Antibody Fv variants modelled against a Hyphomicrobiales excisionase

An arginine on a β-strand of the target, a Hyphomicrobiales excisionase, marked the site, lying against a cluster of light-chain carboxylates. All structures and binding effects described here were predicted by computation, and none was measured.

Target sequence: MNTVQNDAVAYSVADAARVSGMGRSTVYNAISAGELKARKLGKRTVVLRTDLEEWLAGAPIYSAETKADCPANRAA

Starting design: VH: QVQLVQSGGGLVQPGGSLRVSCAASGFTFNNFAMDWVRQAPGKGFEWVGRSIFFANRVTTEYAASVRGRFTISRHTSEDLLYLELNTVKTEDTAVYFCARLGFIGLPLGGNEEGGAIWGQGTMVTVSS VL: DIQMTQSPSSVSASVGDRVIITCRASQGIIDELAWYQQKPGRAPRLLIYDADDLASGVPSRFSGRGSGTEFTLTINSLQPEDFATYYCQQDFDIPLTFGGGTKVEIK

Predicted structure:
Amino acid sequence: MNTVQNDAVAYSVADAARVSGMGRSTVYNAISAGELKARKLGKRTVVLRTDLEEWLAGAPIYSAETKADCPANRAA
Amino acid sequence: QVQLVQSGGGLVQPGGSLRVSCAASGFTFNNFAMDWVRQAPGKGFEWVGRSIFFANRVTTEYAASVRGRFTISRHTSEDLLYLELNTVKTEDTAVYFCARLGFIGLPLGGNEEGGAIWGQGTMVTVSS
Amino acid sequence: DIQMTQSPSSVSASVGDRVIITCRASQGIIDELAWYQQKPGRAPRLLIYDADDLASGVPSRFSGRGSGTEFTLTINSLQPEDFATYYCQQDFDIPLTFGGGTKVEIK
């Protein structure tokens, strides 16, 4: 039986953070919260590219109307 | 057959520039992080930098020793990786390897040729 | 940066001997460590990845152990073709870093 050619791409947590523009702790926290799927490949914790893209696509869409009404976005 | 074939290199004076090229075949180039690693004569290895393609963008990282002087570029349609060495110093003398060292693919048990893949190396000599 | 300290720097052994090479990381790298063999004038050859997983085509006399900060490569029953320099490499974070190498010489 031919297995489907696997085009899955996986990143280390460090590389996932770099390519997504997020901090490493942010990526780990998302994994811990179940918001970003992670997998074990052998002993490694990895993030599939498709799961990383899905996680980023699920981020709230920025709205100027929403931002203009939220003073917390202007605070440090 | 998975392979990385290198070209370029040679002799360059301090302060000069040159380019090393790496042609990939036998794997889906854009799915993998690609690295440059160098080995000075009689010495061990030093990582030079990494290129990753994600969301139609190329992201690069550099070792501190070369940041600002070297540039990695990636031509995703031709499966080519370049290292441009600028403002070279004598301590940049080394064999430069392109390599596929970044982890890619889950699972690796299928037809994917897994594990690290190295080009044959390209000698760069920086000398007056 | 994660420093990799490899020992011994060289070893002289006979065919059939057991050779053990040690690599220590300056911080925990879980099991994200590879072992390479390099012969003069050649690119490195991957032997072991993820501390203990044998790469394709590598003879079973090679094995790896370890996690965290301490790792070993073992060559059981050394063969003449095993004359080479061996390197560990951490793949936990960039900059990727390598041990200083162990030259294995066959008597």

Numbering is sequential along each chain, not by an antibody scheme. Binder residues are marked HC (heavy chain) or LC (light chain), and unmarked residues belong to the target.

That arginine, R44, initially met LC E32, D50 and D91. CDR-H3 lay beside the strand residues A10, L41 and V46, while CDR-H2 faced the helices. Each round mutated the incumbent, the best design up to that point.

Round 1. HC F54W/I104L altered a CDR-H2 ring seated among Y11, V19, R49, L52, E53 and L56, and a CDR-H3 residue that grazed A10. The substitutions were predicted to reduce affinity. No reliable pose emerged, so crowding by the larger indole remained only a possibility.

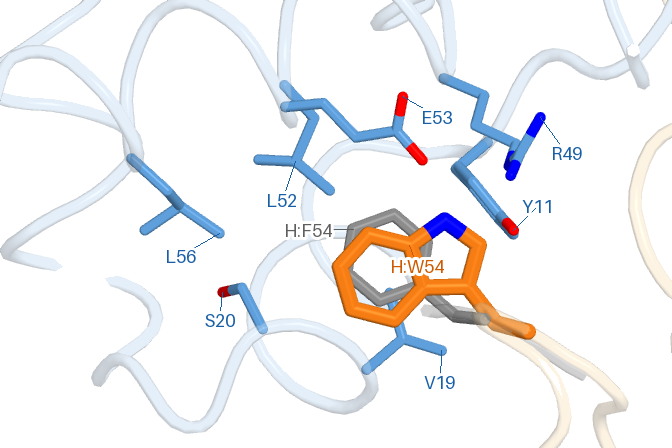
HC F54W near Y11, V19 and L52, with the old side chain gray, the new one orange and target residues blue. The close-ups each come from a single predicted structure, whose polar contacts are dashed; some don't hold up in repeat predictions, and the text doesn't count them.

Round 2. In HC N31D and LC I94Y, the CDR-H1 asparagine had touched V9 and hydrogen-bonded to R49, and the CDR-L3 isoleucine had rested on R18. Against the incumbent, predicted binding was a tie, and the incumbent stayed. HC D31 formed a salt bridge with R49, and LC Y94 added a hydrogen bond to D15. Losses elsewhere, including the LC D93 bridge to R18, may have offset these gains.

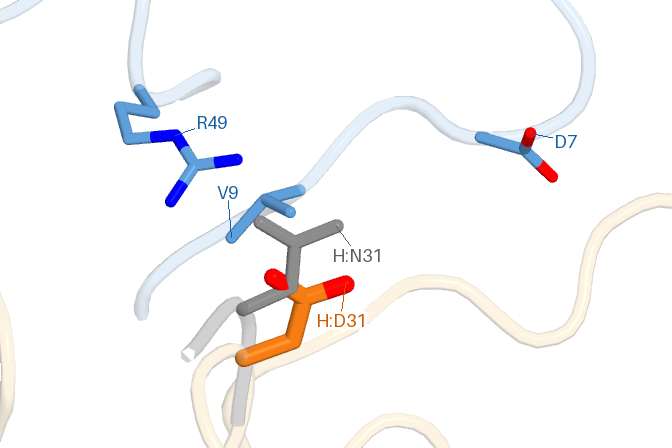
HC N31D with D7, V9 and R49.

Round 3. HC N31S and LC D93L replaced the same asparagine and a CDR-L3 aspartate paired with R18 and R24. Checked in silico, the variant looked like a downgrade. Its pose was uncertain, but leucine could not have supplied the charge that complemented those arginines.

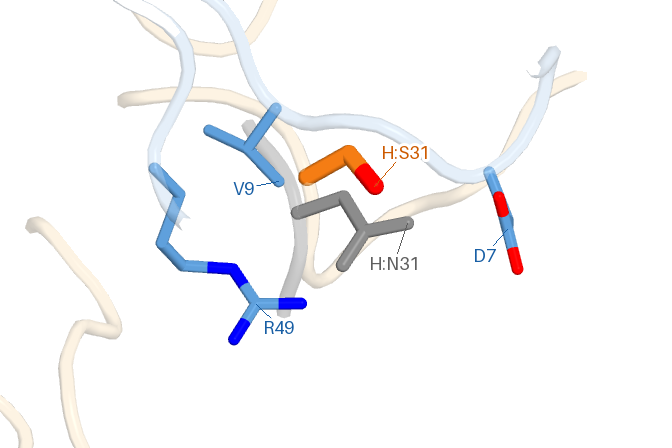
HC N31S with D7, V9 and R49.

Round 4. HC I52Y/P107A changed a CDR-H2 isoleucine lying against D15 and V19 and a CDR-H3 proline that brushed N6. The computed binding verdict was that it worsened. Without a dependable pose, neither tyrosine bulk nor lost loop rigidity could be singled out.

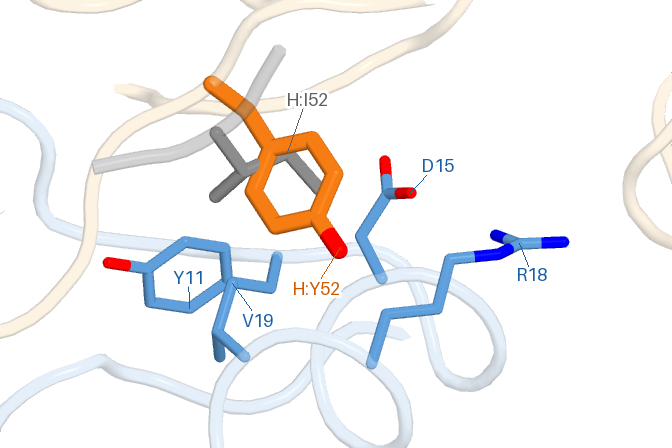
HC I52Y with Y11, D15, R18 and V19.

Round 5. HC I104G and LC D31H removed the side chain grazing A10 and exchanged a CDR-L1 aspartate salt-bridged to K43. The substitutions enhanced predicted affinity, and the variant became the incumbent. HC G104 made a backbone-to-backbone hydrogen bond with A10, suggesting that glycine let the loop approach the strand. LC H31 still touched K43, which gained a salt bridge from LC D53. The HC F53 backbone bonded to Y11, while HC N31 lost its bond to R49.

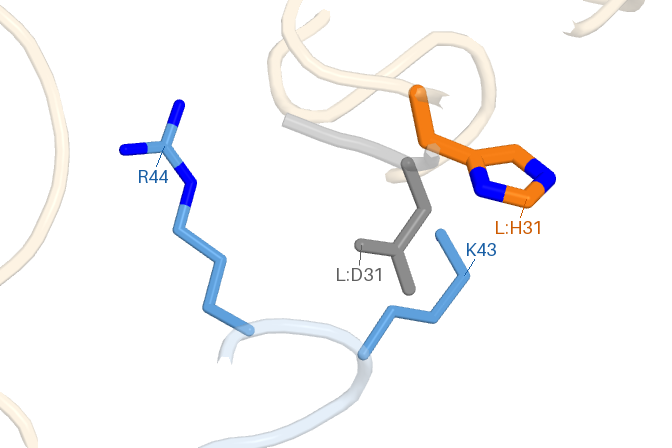
LC D31H with K43 and R44.

Round 6. HC F54L/G104Y/L108M and LC E32W changed the ring beside Y11, the glycine bonded to A10, a leucine skimming A8 and a glutamate against R44. In modelled binding, the incumbent held a large advantage. The variant could not be placed reliably, leaving the cause unresolved.

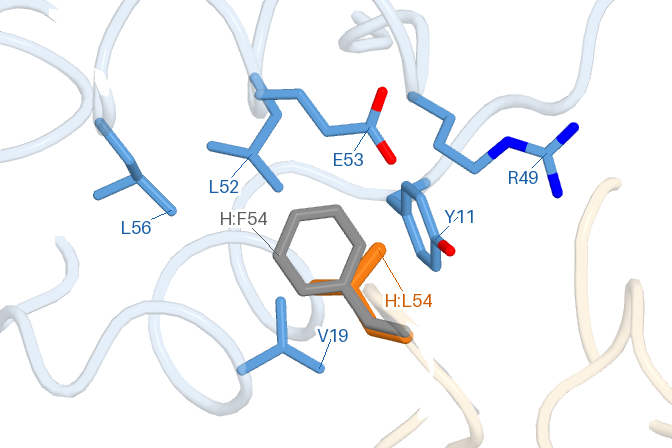
HC F54L overlaid on the earlier pose, near Y11, V19 and L52.

Round 7. HC G104Y/L106N and LC D91L/D93E altered that glycine, a leucine on L41, and the aspartates paired with R44 and R18, respectively. In silico, this looked like a severe downgrade. No trustworthy pose resulted. Crowding the strand, putting a polar group against L41 and removing a charge beside R44 were all plausible costs.

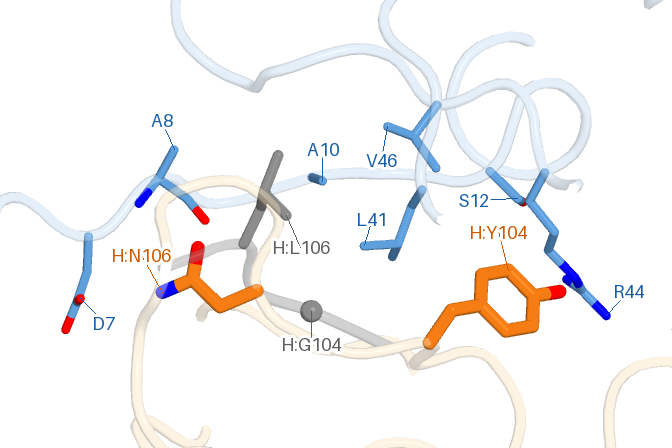
HC G104Y/L106N overlaid on the earlier pose, near A10, S12, L41 and V46.

Round 8. HC R50V/L106V shortened the CDR-H2 arginine salt-bridged to D15 and the leucine on L41. By the predicted verdict, binding worsened. The pose shifted, with HC V50 only grazing R18 and HC V106 leaving L41. New backbone bonds from HC V106 to A10 and HC L108 to A8 apparently did not repay the lost charge pairing and packing.

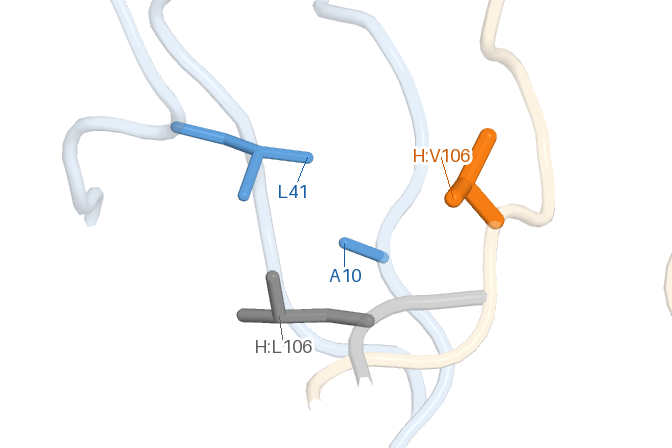
HC L106V with A10 and L41, the old binder overlaid on the new pose.

Round 9. LC F92Y/I94F changed a CDR-L3 ring that lay on R24 and bonded to it through the backbone, along with the isoleucine on R18. The substitutions were predicted to enhance affinity and were carried forward. LC Y92 added a further hydrogen bond to R24, and LC F94 covered both A14 and R18. HC T59 also reached R18 and V19. Broader coverage of this helical face probably outweighed the lost LC D93 bridge to R18.

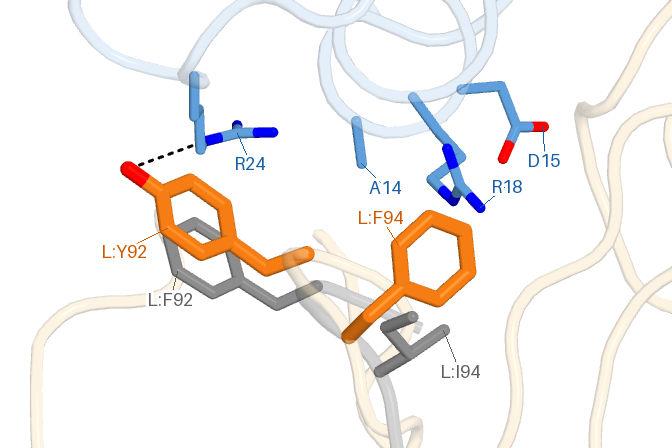
LC F92Y/I94F with A14, D15, R18 and R24.

Round 10. HC R57Y/T59L and LC E32D/D50W altered an arginine with no stable target contact, the threonine on R18 and V19, and acidic residues salt-bridged to R44. The predicted advantage went to the incumbent by a wide margin. HC Y57 stayed unengaged, HC L59 kept only V19, and LC D32 preserved its bridge. LC W50 lay against L41 and R44 but forfeited a salt bridge and a backbone bond to K43, probably the larger cost.

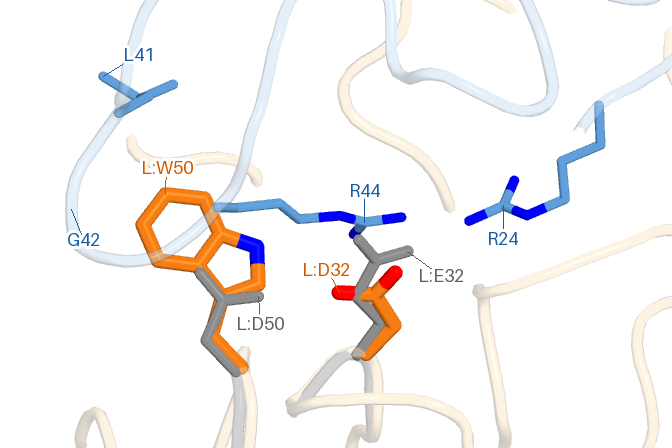
LC D50W/E32D near L41 and R44, the old binder overlaid on the new pose.

Round 11. HC F103P and LC F94P replaced a CDR-H3 residue that touched R44 and shared a backbone hydrogen bond with S12, and the ring over A14 and R18. The in silico check suggested a downgrade. HC P103 kept R44 but lost the S12 bond, perhaps because proline constrains the backbone and lacks an amide hydrogen. LC P94 retained only a glancing contact with A14.

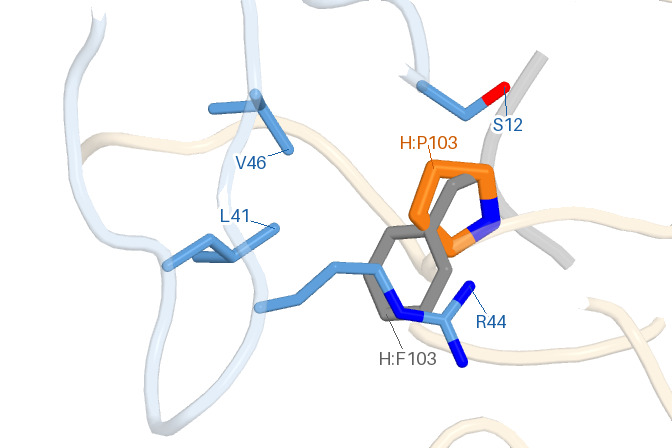
HC F103P with S12, L41, R44 and V46.

Round 12. HC R57Y/L106I changed the unengaged arginine and the leucine, which now both touched L41 and paired with the A10 backbone. The computed verdict was steady binding, and the incumbent was retained. HC Y57 again found no lasting partner. HC I106 kept the nonpolar contact with L41, which perhaps sufficed, although the A10 bond and the LC D53 bridge to K43 disappeared.

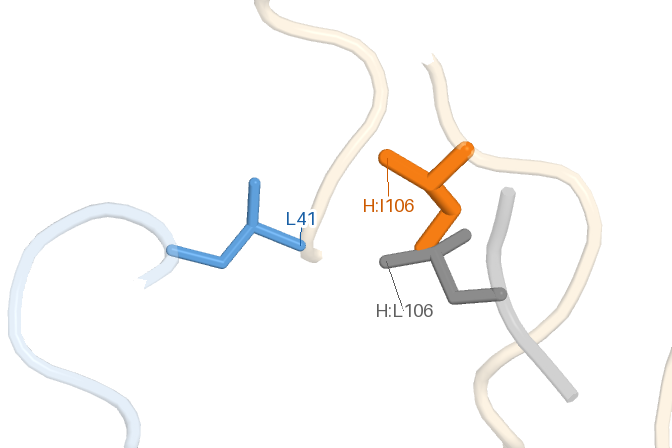
HC L106I with L41, the old binder overlaid on the new pose.

Round 13. LC H31Y/E32W exchanged the histidine on K43 and the glutamate salt-bridged to R44. The substitutions sharply reduced predicted affinity. LC Y31 gained a hydrogen bond to the K43 backbone, whereas LC W32 touched R44 without balancing its charge, and LC F94 left A14. As in round 10, an indole seemed a poor replacement for a carboxylate beside R44.

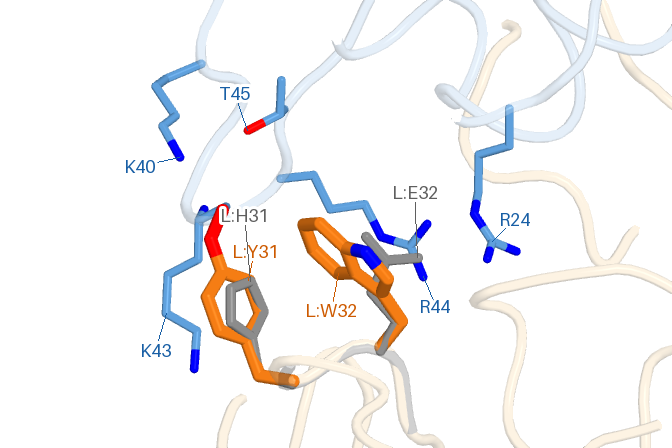
LC H31Y/E32W near K43 and R44.

Round 14. HC F54Y/F103D altered the ring in the Y11 pocket and the ring on R44, whose backbone bonded to S12. The modelled binding comparison favored the incumbent. HC Y54 lost L56, possibly because its hydroxyl suited the nonpolar pocket poorly. HC D103 lost the S12 bond and touched R44 without forming a salt bridge, so proximity alone did not secure charge pairing.

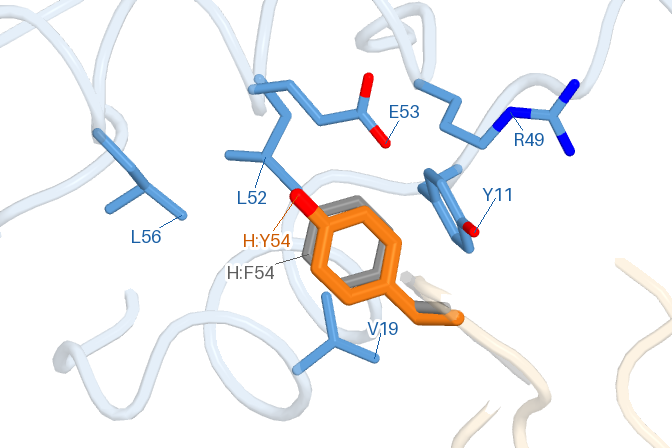
HC F54Y with Y11, V19, R49, L52, E53 and L56.

Round 15. HC I52V/F103M changed the isoleucine, by then against Y11, D15, R18 and V19, and the same ring on R44. In silico, the pair looked like a downgrade. The shorter HC V52 lost D15 and R18. HC M103 spread over L41, R44 and V46, but the S12 bond disappeared and HC L106 left L41, so the new packing may merely have displaced the old.

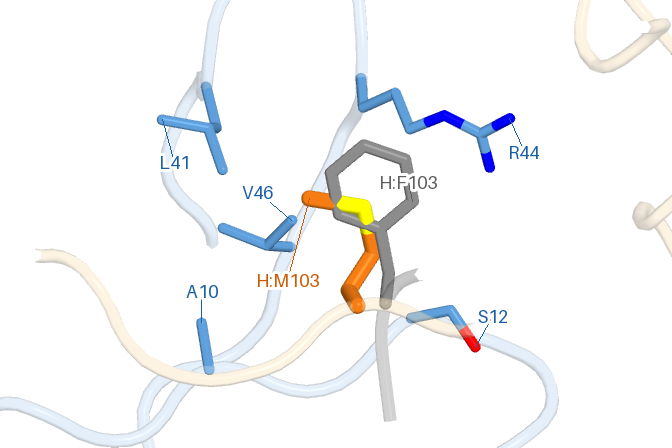
HC F103M near S12, L41, R44 and V46.

Round 16. HC G105M/L106F/L108V/G110N remodelled CDR-H3. HC G105 and L106 had bonded to the A10 backbone and HC L108 to that of A8. Both leucines had touched L41, with HC L108 also reaching A10 and L48, while HC G110 had no stable contact. The predicted verdict was improved binding, giving a new incumbent. HC M105 traded its backbone bond for packing on V9 and Y11. HC F106 covered A10, L41 and V46, and HC V108 covered A8, A10 and L41, both keeping their backbone bonds. HC G104 bonded to S12, and HC N110 remained unengaged. Fuller nonpolar coverage of the strands probably helped, although no mutation was isolated.

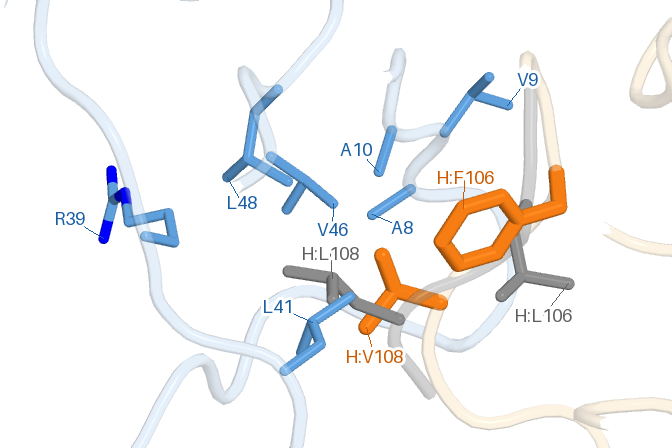
HC L106F/L108V near A8, A10, L41 and V46.

Round 17. HC F54W/G104Q enlarged the ring in the Y11 pocket and the glycine paired with the S12 backbone. In predicted binding, the incumbent was far ahead. HC W54 kept the same neighbors, but HC Q104 lost the S12 bond and only skimmed L41, while HC F106 lost its A10 bond and V46 contact. This suggested disrupted strand pairing, although the tryptophan, also present in round 1, could have contributed.

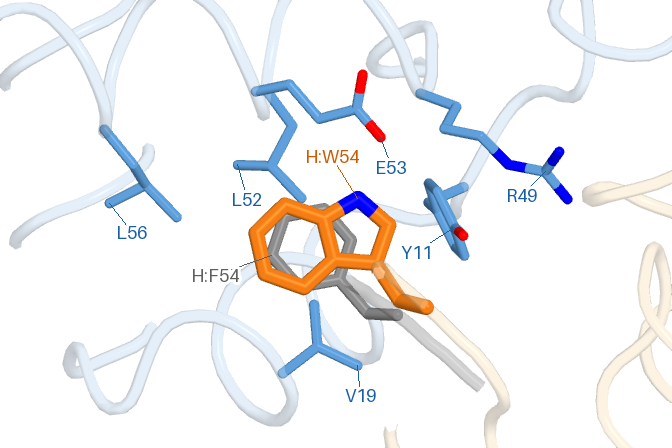
HC F54W with Y11, V19, R49, L52, E53 and L56.

The best design came from round 16 and carried HC I104G/G105M/L106F/L108V/G110N and LC D31H/F92Y/I94F. It was predicted to bind far better than the starting design, with moderate confidence in the modelled interface.

Final design: VH: QVQLVQSGGGLVQPGGSLRVSCAASGFTFNNFAMDWVRQAPGKGFEWVGRSIFFANRVTTEYAASVRGRFTISRHTSEDLLYLELNTVKTEDTAVYFCARLGFGMFPVGNNEEGGAIWGQGTMVTVSS VL: DIQMTQSPSSVSASVGDRVIITCRASQGIIHELAWYQQKPGRAPRLLIYDADDLASGVPSRFSGRGSGTEFTLTINSLQPEDFATYYCQQDYDFPLTFGGGTKVEIK

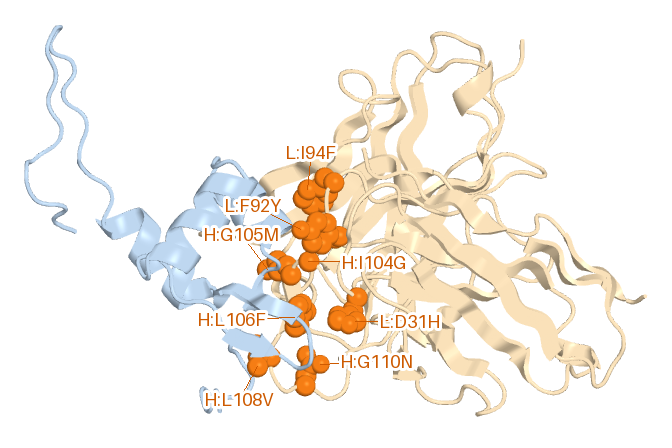
The final complex, with the target pale blue, the binder pale orange and side chains differing from the start as orange spheres.

Because mutations were always combined, the preferences at individual positions remained inferences. Along the target's strands, the predictions favored a CDR-H3 that paired its backbone with A8, A10 and S12. This meant glycine at HC 104, with nonpolar HC M105, F106 and V108 covering V9, Y11, L41 and V46. On the helical face, they favored HC F54 in the pocket by Y11, V19, L52 and L56, the full isoleucine at HC 52, and aromatic LC Y92 and F94 against R24 and A14.

The predictions also favored complementary charge: carboxylates at LC 32, 50 and 91 for R44, at LC 52 and 53 for K43, at LC 93 for R24 and at HC 61 for R18, with HC R50 opposite D15. Variants fared worse in prediction when they replaced HC F54 or F103, restored bulk at HC 104, removed HC R50, or traded the acids around R44 for hydrophobic side chains.